Scientist: The target is the toxin component of a bacterial toxin-antitoxin system, possibly just one domain of it, and the binder is a nanobody.

Target sequence: MEIHWSDEKNDLLKQKFGFGFERIVIALSEGMLLDDRRHVNIERYAHQRQLVVEIEGYAFIVPYVETERGVFLKTFFPSRKAVRSREQEQTWQ

Starting nanobody sequence: QVQLQESGGGLVQAGGSLRLSCAASGNTPSTNDMGWYRQAPGKEREFVAAITEGGLKFYADSVKGRFTISRDNAKNTVYLQMNSLKPEDTAVYYCASLKPYYWGQGTQVTVSS

Colleague: Every structure and every effect here is computed, not measured: each effect comes from comparing how a structure prediction model scores the interfaces.

Scientist: First mutant, then, counting residues straight along each chain: F58Y with Y59D, both in CDR2. In the starting design the binder's Phe58 packs against the target's Met1 and Leu28, while Tyr59 only grazes Ser29. Does predicted binding rise after the two swaps?

Colleague: No, it is predicted to fall, and by a large margin, so the starting design remains the current lead. The model no longer settles on a clear placement for the binder, so there are no new contacts to read. One possible reason is that both swaps add polarity, Y59D even a negative charge, beside a greasy part of the target. The pair can't be untangled.

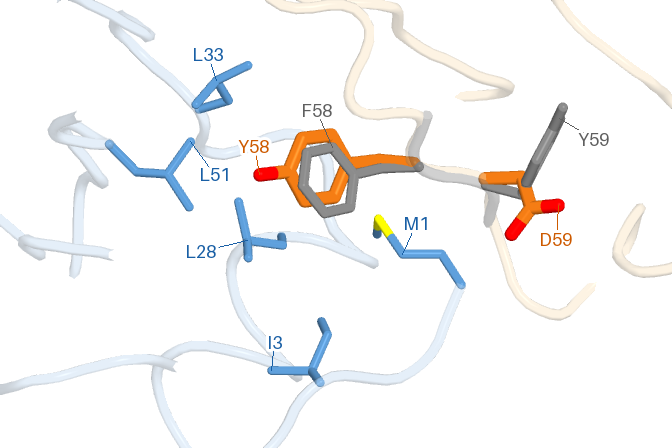
F58Y and Y59D laid onto the earlier design's pose, with the old side chains in gray, the new ones in orange and target residues including Met1, Leu28 and Leu33 in blue. These views use one predicted model apiece and draw its polar contacts as dashes; the text counts only contacts that most of the models share.

Scientist: Next is G54A, a single swap in CDR2. Gly54 makes a hydrogen bond from its backbone to the target's Asp36. Is this mutant a stronger predicted binder than the current lead?

Colleague: Yes, it is predicted to be plainly stronger, and it becomes the current lead. Ala54 keeps the backbone hydrogen bond to Asp36 and also packs against Arg49. Elsewhere, Thr52 gives up its packing on Leu33 and Leu56 its packing on Leu51. The likely benefit is a little extra contact from a side chain still small enough to fit.

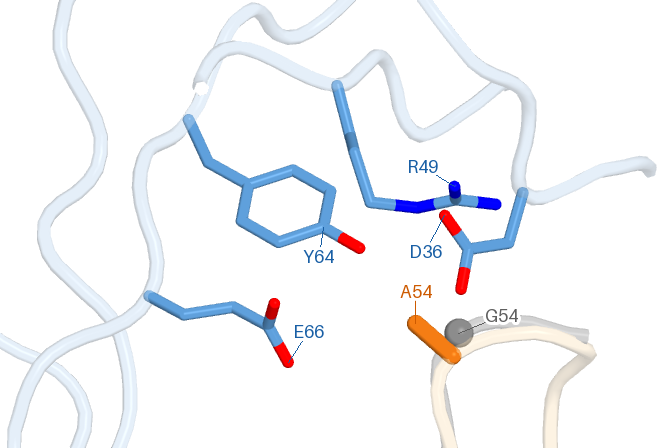
G54A, drawn with target residues Asp36, Arg49, Tyr64 and Glu66.

Scientist: Building on G54A, the next mutant is T52Y with E53D, again in CDR2. Thr52 hydrogen-bonds to Asp36 and packs on it; Glu53 forms a salt bridge with Arg49. Do these swaps impair predicted binding?

Colleague: Yes, predicted binding is badly impaired, and the current lead stands. The modelled interface loses its definition, so what Tyr52 and Asp53 would touch is unknown. Tyrosine is far bulkier than threonine, which may be too much for the space beside Asp36. Asp53 keeps the negative charge on a shorter side chain, and its share of the loss can't be separated.

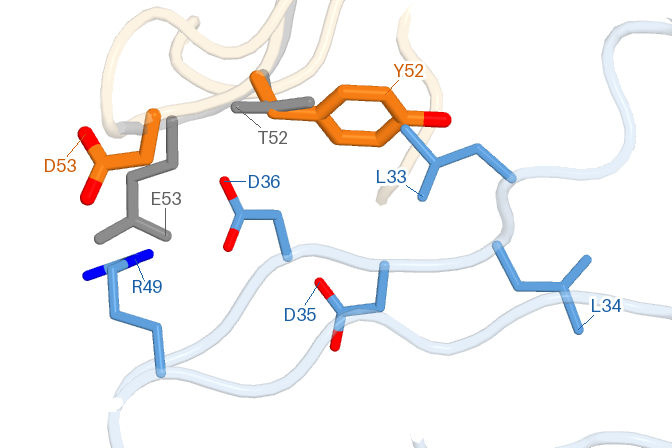
T52Y and E53D laid onto the earlier design's pose, with target residues including Asp36 and Arg49.

Scientist: Position 52 comes up again in D33P with T52R. Asp33, in CDR1, hydrogen-bonds to the backbone of Asp36 but sits close to the like charges of Asp35 and Asp36. Thr52 still has its hydrogen bond and packing on Asp36. Should this pair go into the affinity-maturation round?

Colleague: No; it is predicted to undermine binding severely, and the lead is unchanged. Again the model finds no placement it trusts. Opposite charges should attract, so Arg52 facing Asp36 isn't an obvious problem on charge grounds. Its size may be, since it is much larger than threonine. Pro33 could equally be at fault.

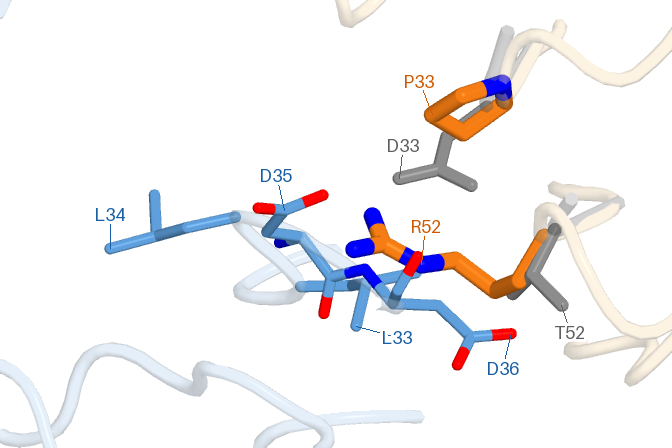
T52R and D33P laid onto the earlier design's pose, with target residues Leu33, Leu34, Asp35 and Asp36.

Scientist: Then something smaller at 52: T52S, paired with L56T. Thr52 has the same contacts with Asp36, and Leu56, also in CDR2, packs on Met1, Tyr64 and Val71. How does the pair change predicted affinity?

Colleague: It probably lowers it, and by a lot; neither swap is kept. The binder's position becomes uncertain in the model. Threonine is smaller and more polar than leucine, so Thr56 probably fills that greasy contact poorly. T52S is the milder change on paper, but nothing here tests it alone.

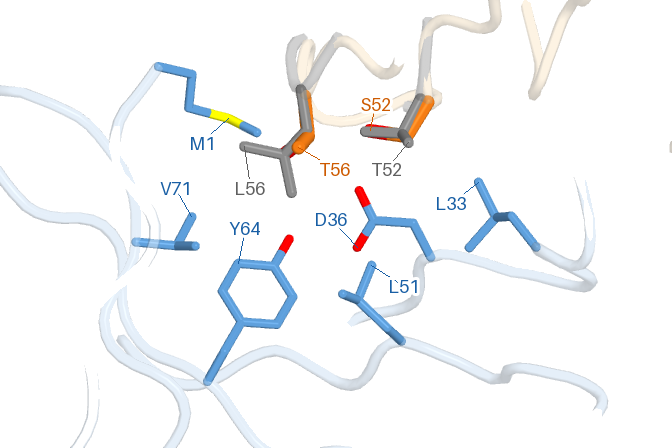
L56T and T52S laid onto the earlier design's pose, with target residues including Met1, Asp36, Tyr64 and Val71.

Scientist: Now T52D with Y59W. Thr52 holds on to Asp36 as before, and Tyr59 just brushes Ser29. Would this mutant be predicted to bind more weakly than the current lead, or more strongly?

Colleague: More weakly, most likely, and the predicted drop is large. The lead stays put. No dependable set of contacts comes out of the model. Asp52 would bring a negative charge next to the target's own Asp36, and that repulsion is a reasonable suspect, though Y59W changes at the same time.

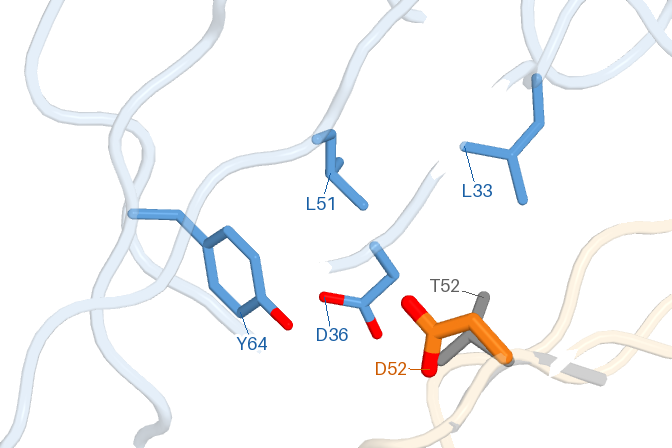
T52D laid onto the earlier design's pose, with target residues Leu33, Asp36, Leu51 and Tyr64.

Scientist: Back to position 58, with F58N and Y102L. In the current lead Phe58 packs on Met1, Leu28 and Leu33. Tyr102, in CDR3, has no steady contact with the target. Does predicted binding rise?

Colleague: No, it is expected to fall sharply, so both swaps are dropped. The model can't say with any assurance where the binder sits. Asparagine is polar and would be a poor match for the three nonpolar side chains that Phe58 touches. That makes F58N the likelier culprit, without clearing Y102L.

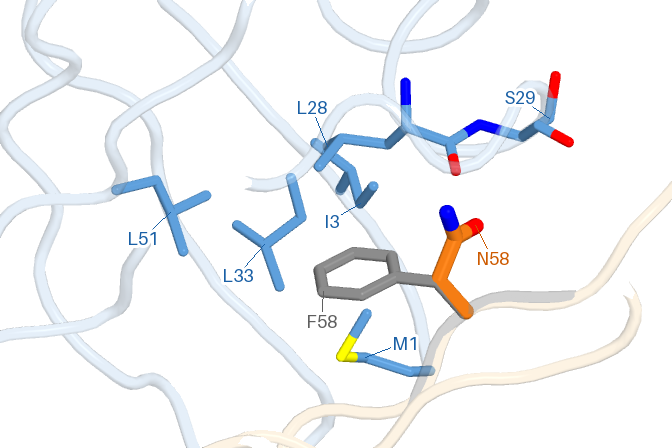
F58N laid onto the earlier design's pose, with target residues including Met1, Leu28 and Leu33.

Scientist: Y102A then tests position 102 by itself, starting from a tyrosine with no steady target contact. Is it a stronger predicted binder than the current lead?

Colleague: No, the two are predicted to be about equal, and the lead is kept as it was. Ala102 doesn't touch the target steadily either, though Leu98 picks up packing on Leu34. With no contact at 102 to lose, a flat result makes sense.

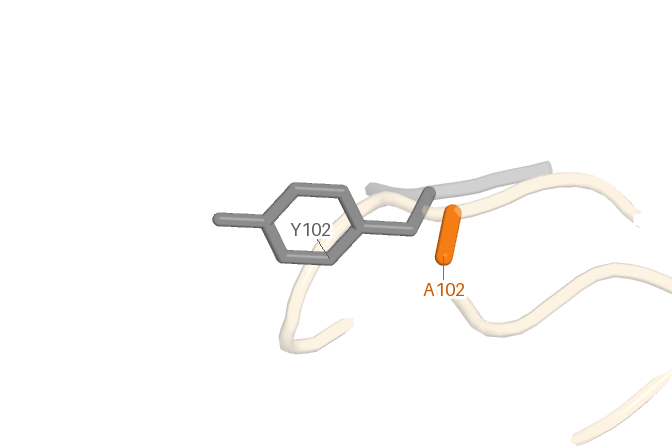
Y102A, with no target residue close enough to be drawn.

Scientist: Next, E53P with F58L. Glu53 has its salt bridge with Arg49, and Phe58 its packing on Met1, Leu28 and Leu33. Do these swaps impair predicted binding?

Colleague: Yes, the predicted loss is large, and the lead holds. The model offers no reliable view of Pro53 or Leu58 at the interface. Leucine is still greasy but lacks the aromatic ring, so Phe58 may matter for its shape as well as its nonpolar character. Pro53 muddies that reading.

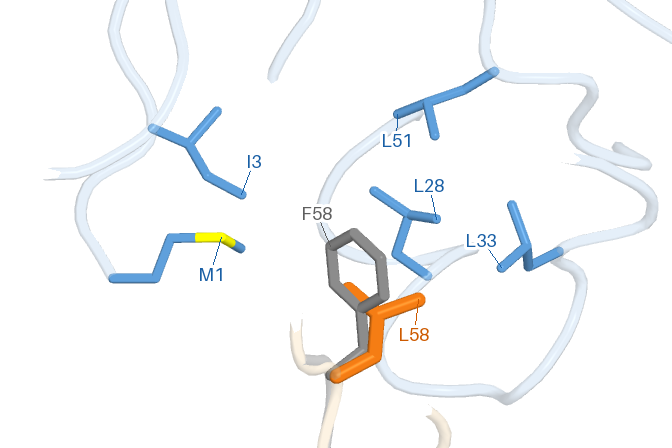
F58L laid onto the earlier design's pose, with target residues including Met1, Leu28 and Leu33.

Scientist: Over to CDR3, with L98I and P100Q. Leu98 packs on Leu33, and Pro100 has no steady contact. Should this pair go into the affinity-maturation round?

Colleague: Yes; it is predicted to boost binding by a large margin, and both swaps go into the new current lead. Ile98 packs on Leu34 as well as Leu33, while Gln100 still has no steady contact. Arg45, elsewhere on the binder, now packs on Trp92. Isoleucine keeps the greasy character that suits the two leucines, but these contacts look too modest to explain so large a gain, and the swaps aren't separated.

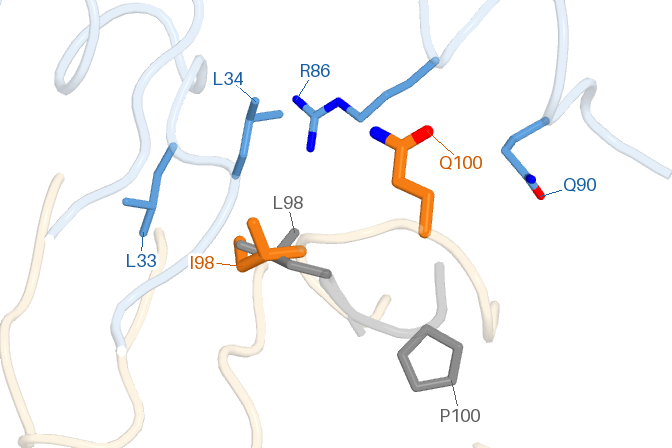
L98I and P100Q, drawn with target residues Leu33, Leu34, Arg86 and Gln90.

Scientist: On that new lead, D33A with K99N. Asp33 hydrogen-bonds to the backbone of Asp36 with the like charges of Asp35 and Asp36 nearby. Lys99, in CDR3, packs on Asp35 and forms a salt bridge with it. How does predicted affinity change?

Colleague: It probably stays about the same, so the lead isn't replaced. Neither Ala33 nor Asn99 holds a steady contact. Ile98 gains packing on Asp35, but Arg45 and Trp103 lose theirs on Trp92, and Ala54 loses its backbone hydrogen bond to Asp36. Perhaps relief from the like charges at 33 offsets the missing salt bridge at 99.

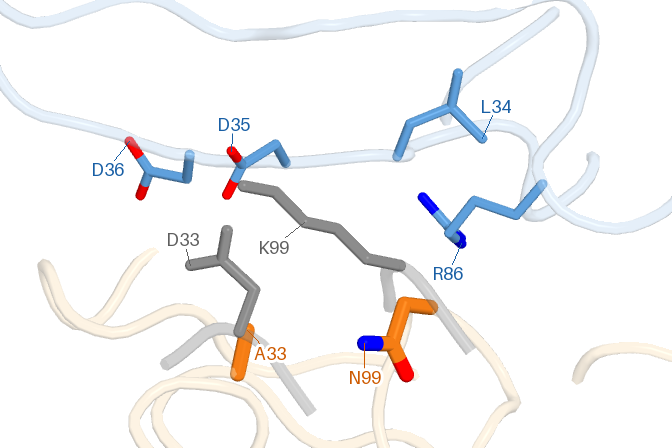
K99N and D33A, drawn with target residues Leu34, Asp35, Asp36 and Arg86.

Scientist: The next mutant is E53Y with I98T. Glu53 has the salt bridge with Arg49; Ile98 packs on Leu33 and Leu34. Would it be predicted to bind more weakly than the current lead, or more strongly?

Colleague: More weakly, most likely, and by a wide margin; neither swap is adopted. This time there are contacts to read. Tyr53 packs on Asp36 and Arg49 and makes a backbone hydrogen bond to Asp36. Thr98 keeps Leu33, loses Leu34 and makes a backbone hydrogen bond to Arg86. Arg45's packing on Trp92 and Ala54's backbone hydrogen bond also go. Threonine is more polar than isoleucine, which may hurt beside the leucines, but the contacts don't account for the size of the drop.

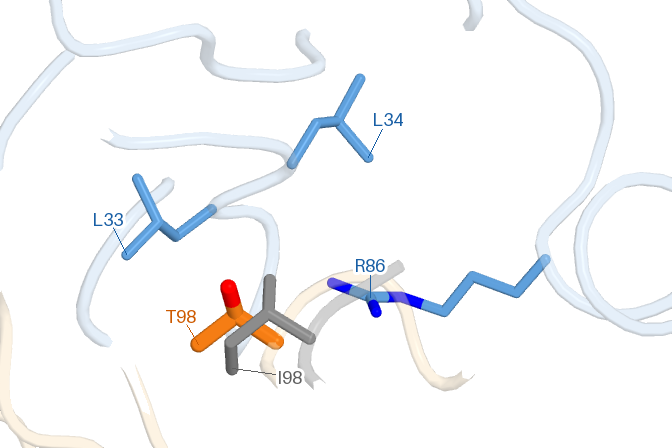
I98T, drawn with target residues Leu33, Leu34 and Arg86.

Scientist: Positions 33 and 99 return as D33N with K99R. Asp33 has its hydrogen bond to the backbone of Asp36 amid like charges, and Lys99 its packing and salt bridge with Asp35. Does predicted binding rise?

Colleague: Yes, it is predicted to rise plainly, and both swaps enter the current lead. Asn33 hydrogen-bonds to Asp35. Arg99 keeps the salt bridge with Asp35, hydrogen-bonds to the backbone of Leu34 and packs on Trp92. Tyr101 also gains packing on Glu87. In exchange, Arg45 and Trp103 leave Trp92, and Ala54 loses its backbone hydrogen bond. The likely logic is charge: the pair removes a negative group near two aspartates and keeps a positive one.

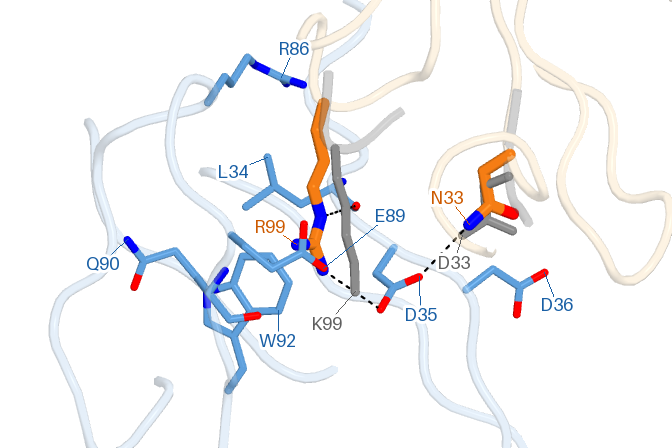
K99R and D33N, drawn with target residues including Leu34, Asp35, Asp36 and Trp92.

Scientist: With Arg99 in place, T52N and R99L. Thr52 hydrogen-bonds to Asp36 and packs on it, and Arg99 has the contacts just described with Leu34, Asp35 and Trp92. Is this a stronger predicted binder than the current lead?

Colleague: No, it is predicted to be much weaker, and the lead is retained. The modelled interface falls apart, leaving nothing certain about Asn52 or Leu99. Leucine can't form a salt bridge with Asp35, which may contribute. Still, K99N also gave up that charge, alongside D33A, without a predicted loss, so T52N may share the blame.

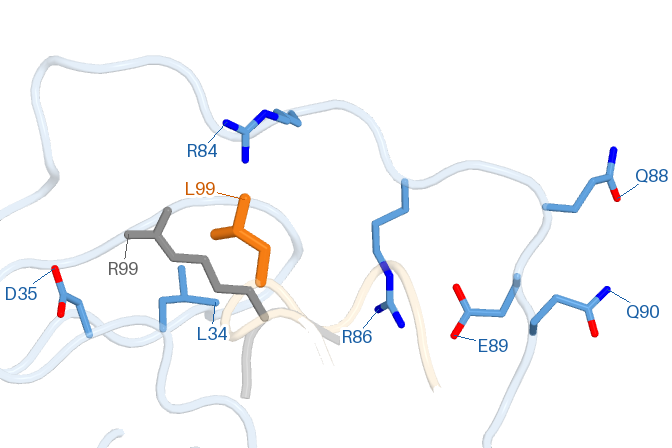
R99L, drawn with target residues including Leu34, Asp35, Arg86 and Gln90.

Scientist: Then E53V with Y59W. Glu53 forms the salt bridge with Arg49, and Tyr59 makes only slight contact with Ser29. Do they impair predicted binding?

Colleague: No; predicted binding is left about where it was, and the lead keeps Glu53 and Tyr59. Val53 makes only passing contact with Asp36 and Arg49, and Trp59 touches Ser29 as lightly as tyrosine did. Valine has no charge to pair with Arg49, so that salt bridge may contribute little overall, unless Trp59 is compensating.

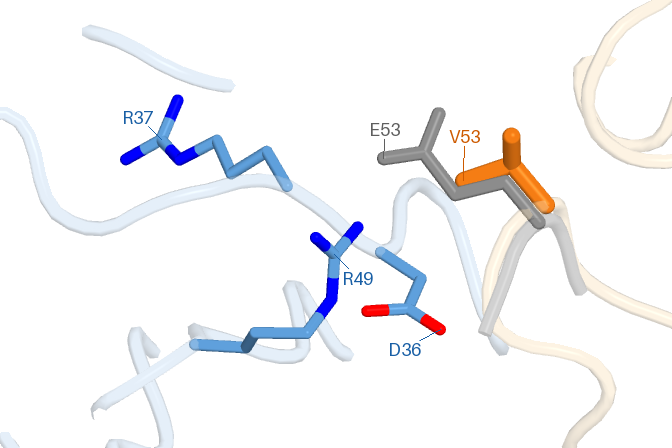
E53V, drawn with target residues Asp36, Arg37 and Arg49.

Scientist: And A54F with L56E. Ala54 packs on Arg49; Leu56 packs on Met1, Tyr64 and Val71. Should they go into the affinity-maturation round?

Colleague: No; the pair is predicted to undermine binding heavily, and the lead is untouched. The model can't place this binder with any certainty. Glu56 would put a charge into a mostly nonpolar contact, a likely problem, though bulky Phe54 may be one too.

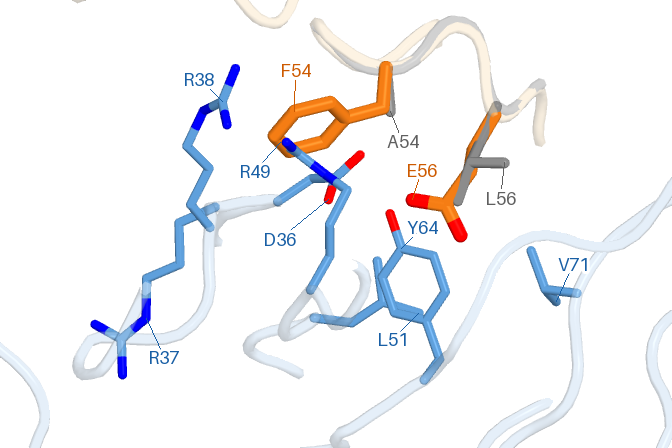
L56E and A54F laid onto the earlier design's pose, with target residues including Met1, Arg49, Tyr64 and Val71.

Scientist: Which design finishes as the overall best?

Colleague: The one carrying G54A, L98I, P100Q, D33N and K99R, predicted to be far better than the starting design, with a confidently modelled interface.

Final nanobody sequence: QVQLQESGGGLVQAGGSLRLSCAASGNTPSTNNMGWYRQAPGKEREFVAAITEAGLKFYADSVKGRFTISRDNAKNTVYLQMNSLKPEDTAVYYCASIRQYYWGQGTQVTVSS

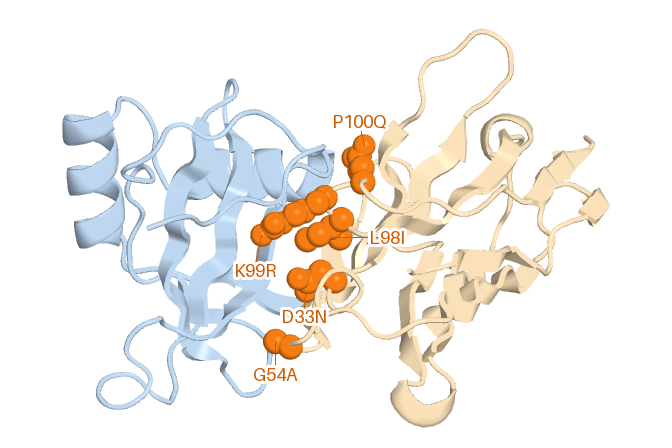
The whole final complex, with the target in pale blue, the binder in pale orange and the side chains that differ from the start as orange spheres.

Scientist: So what does this target want from a binder?

Colleague: The predictions favor a greasy core in CDR2. Phe58 sits on Met1, Leu28 and Leu33, and every mutant that replaces it does much worse, even with leucine, though always alongside a second swap. Leu56, on Met1, Tyr64 and Val71, looks best kept nonpolar: the mutants with threonine or glutamate there both fail.

Scientist: And around the target's acidic stretch, Asp35 and Asp36?

Colleague: Thr52 looks worth keeping on Asp36. Tyrosine, arginine, serine, aspartate and asparagine all appear in losing mutants, but never alone. At 33, a neutral asparagine is favored over aspartate, and at 99 a positive arginine, though those two gains came together. Position 54 favors a small residue: alanine beats glycine by itself, while phenylalanine appears only in a failed pair.

Scientist: What about the rest?

Colleague: Position 98 favors a nonpolar side chain against Leu33 and Leu34, with isoleucine in the best design. Glu53 pairs with Arg49 but may be replaceable, and Tyr102 tolerates alanine. What to avoid is polarity or charge in the greasy core, more negative charge near Asp35 and Asp36, and bulk at 52. Whether any of these designs really binds is still unknown.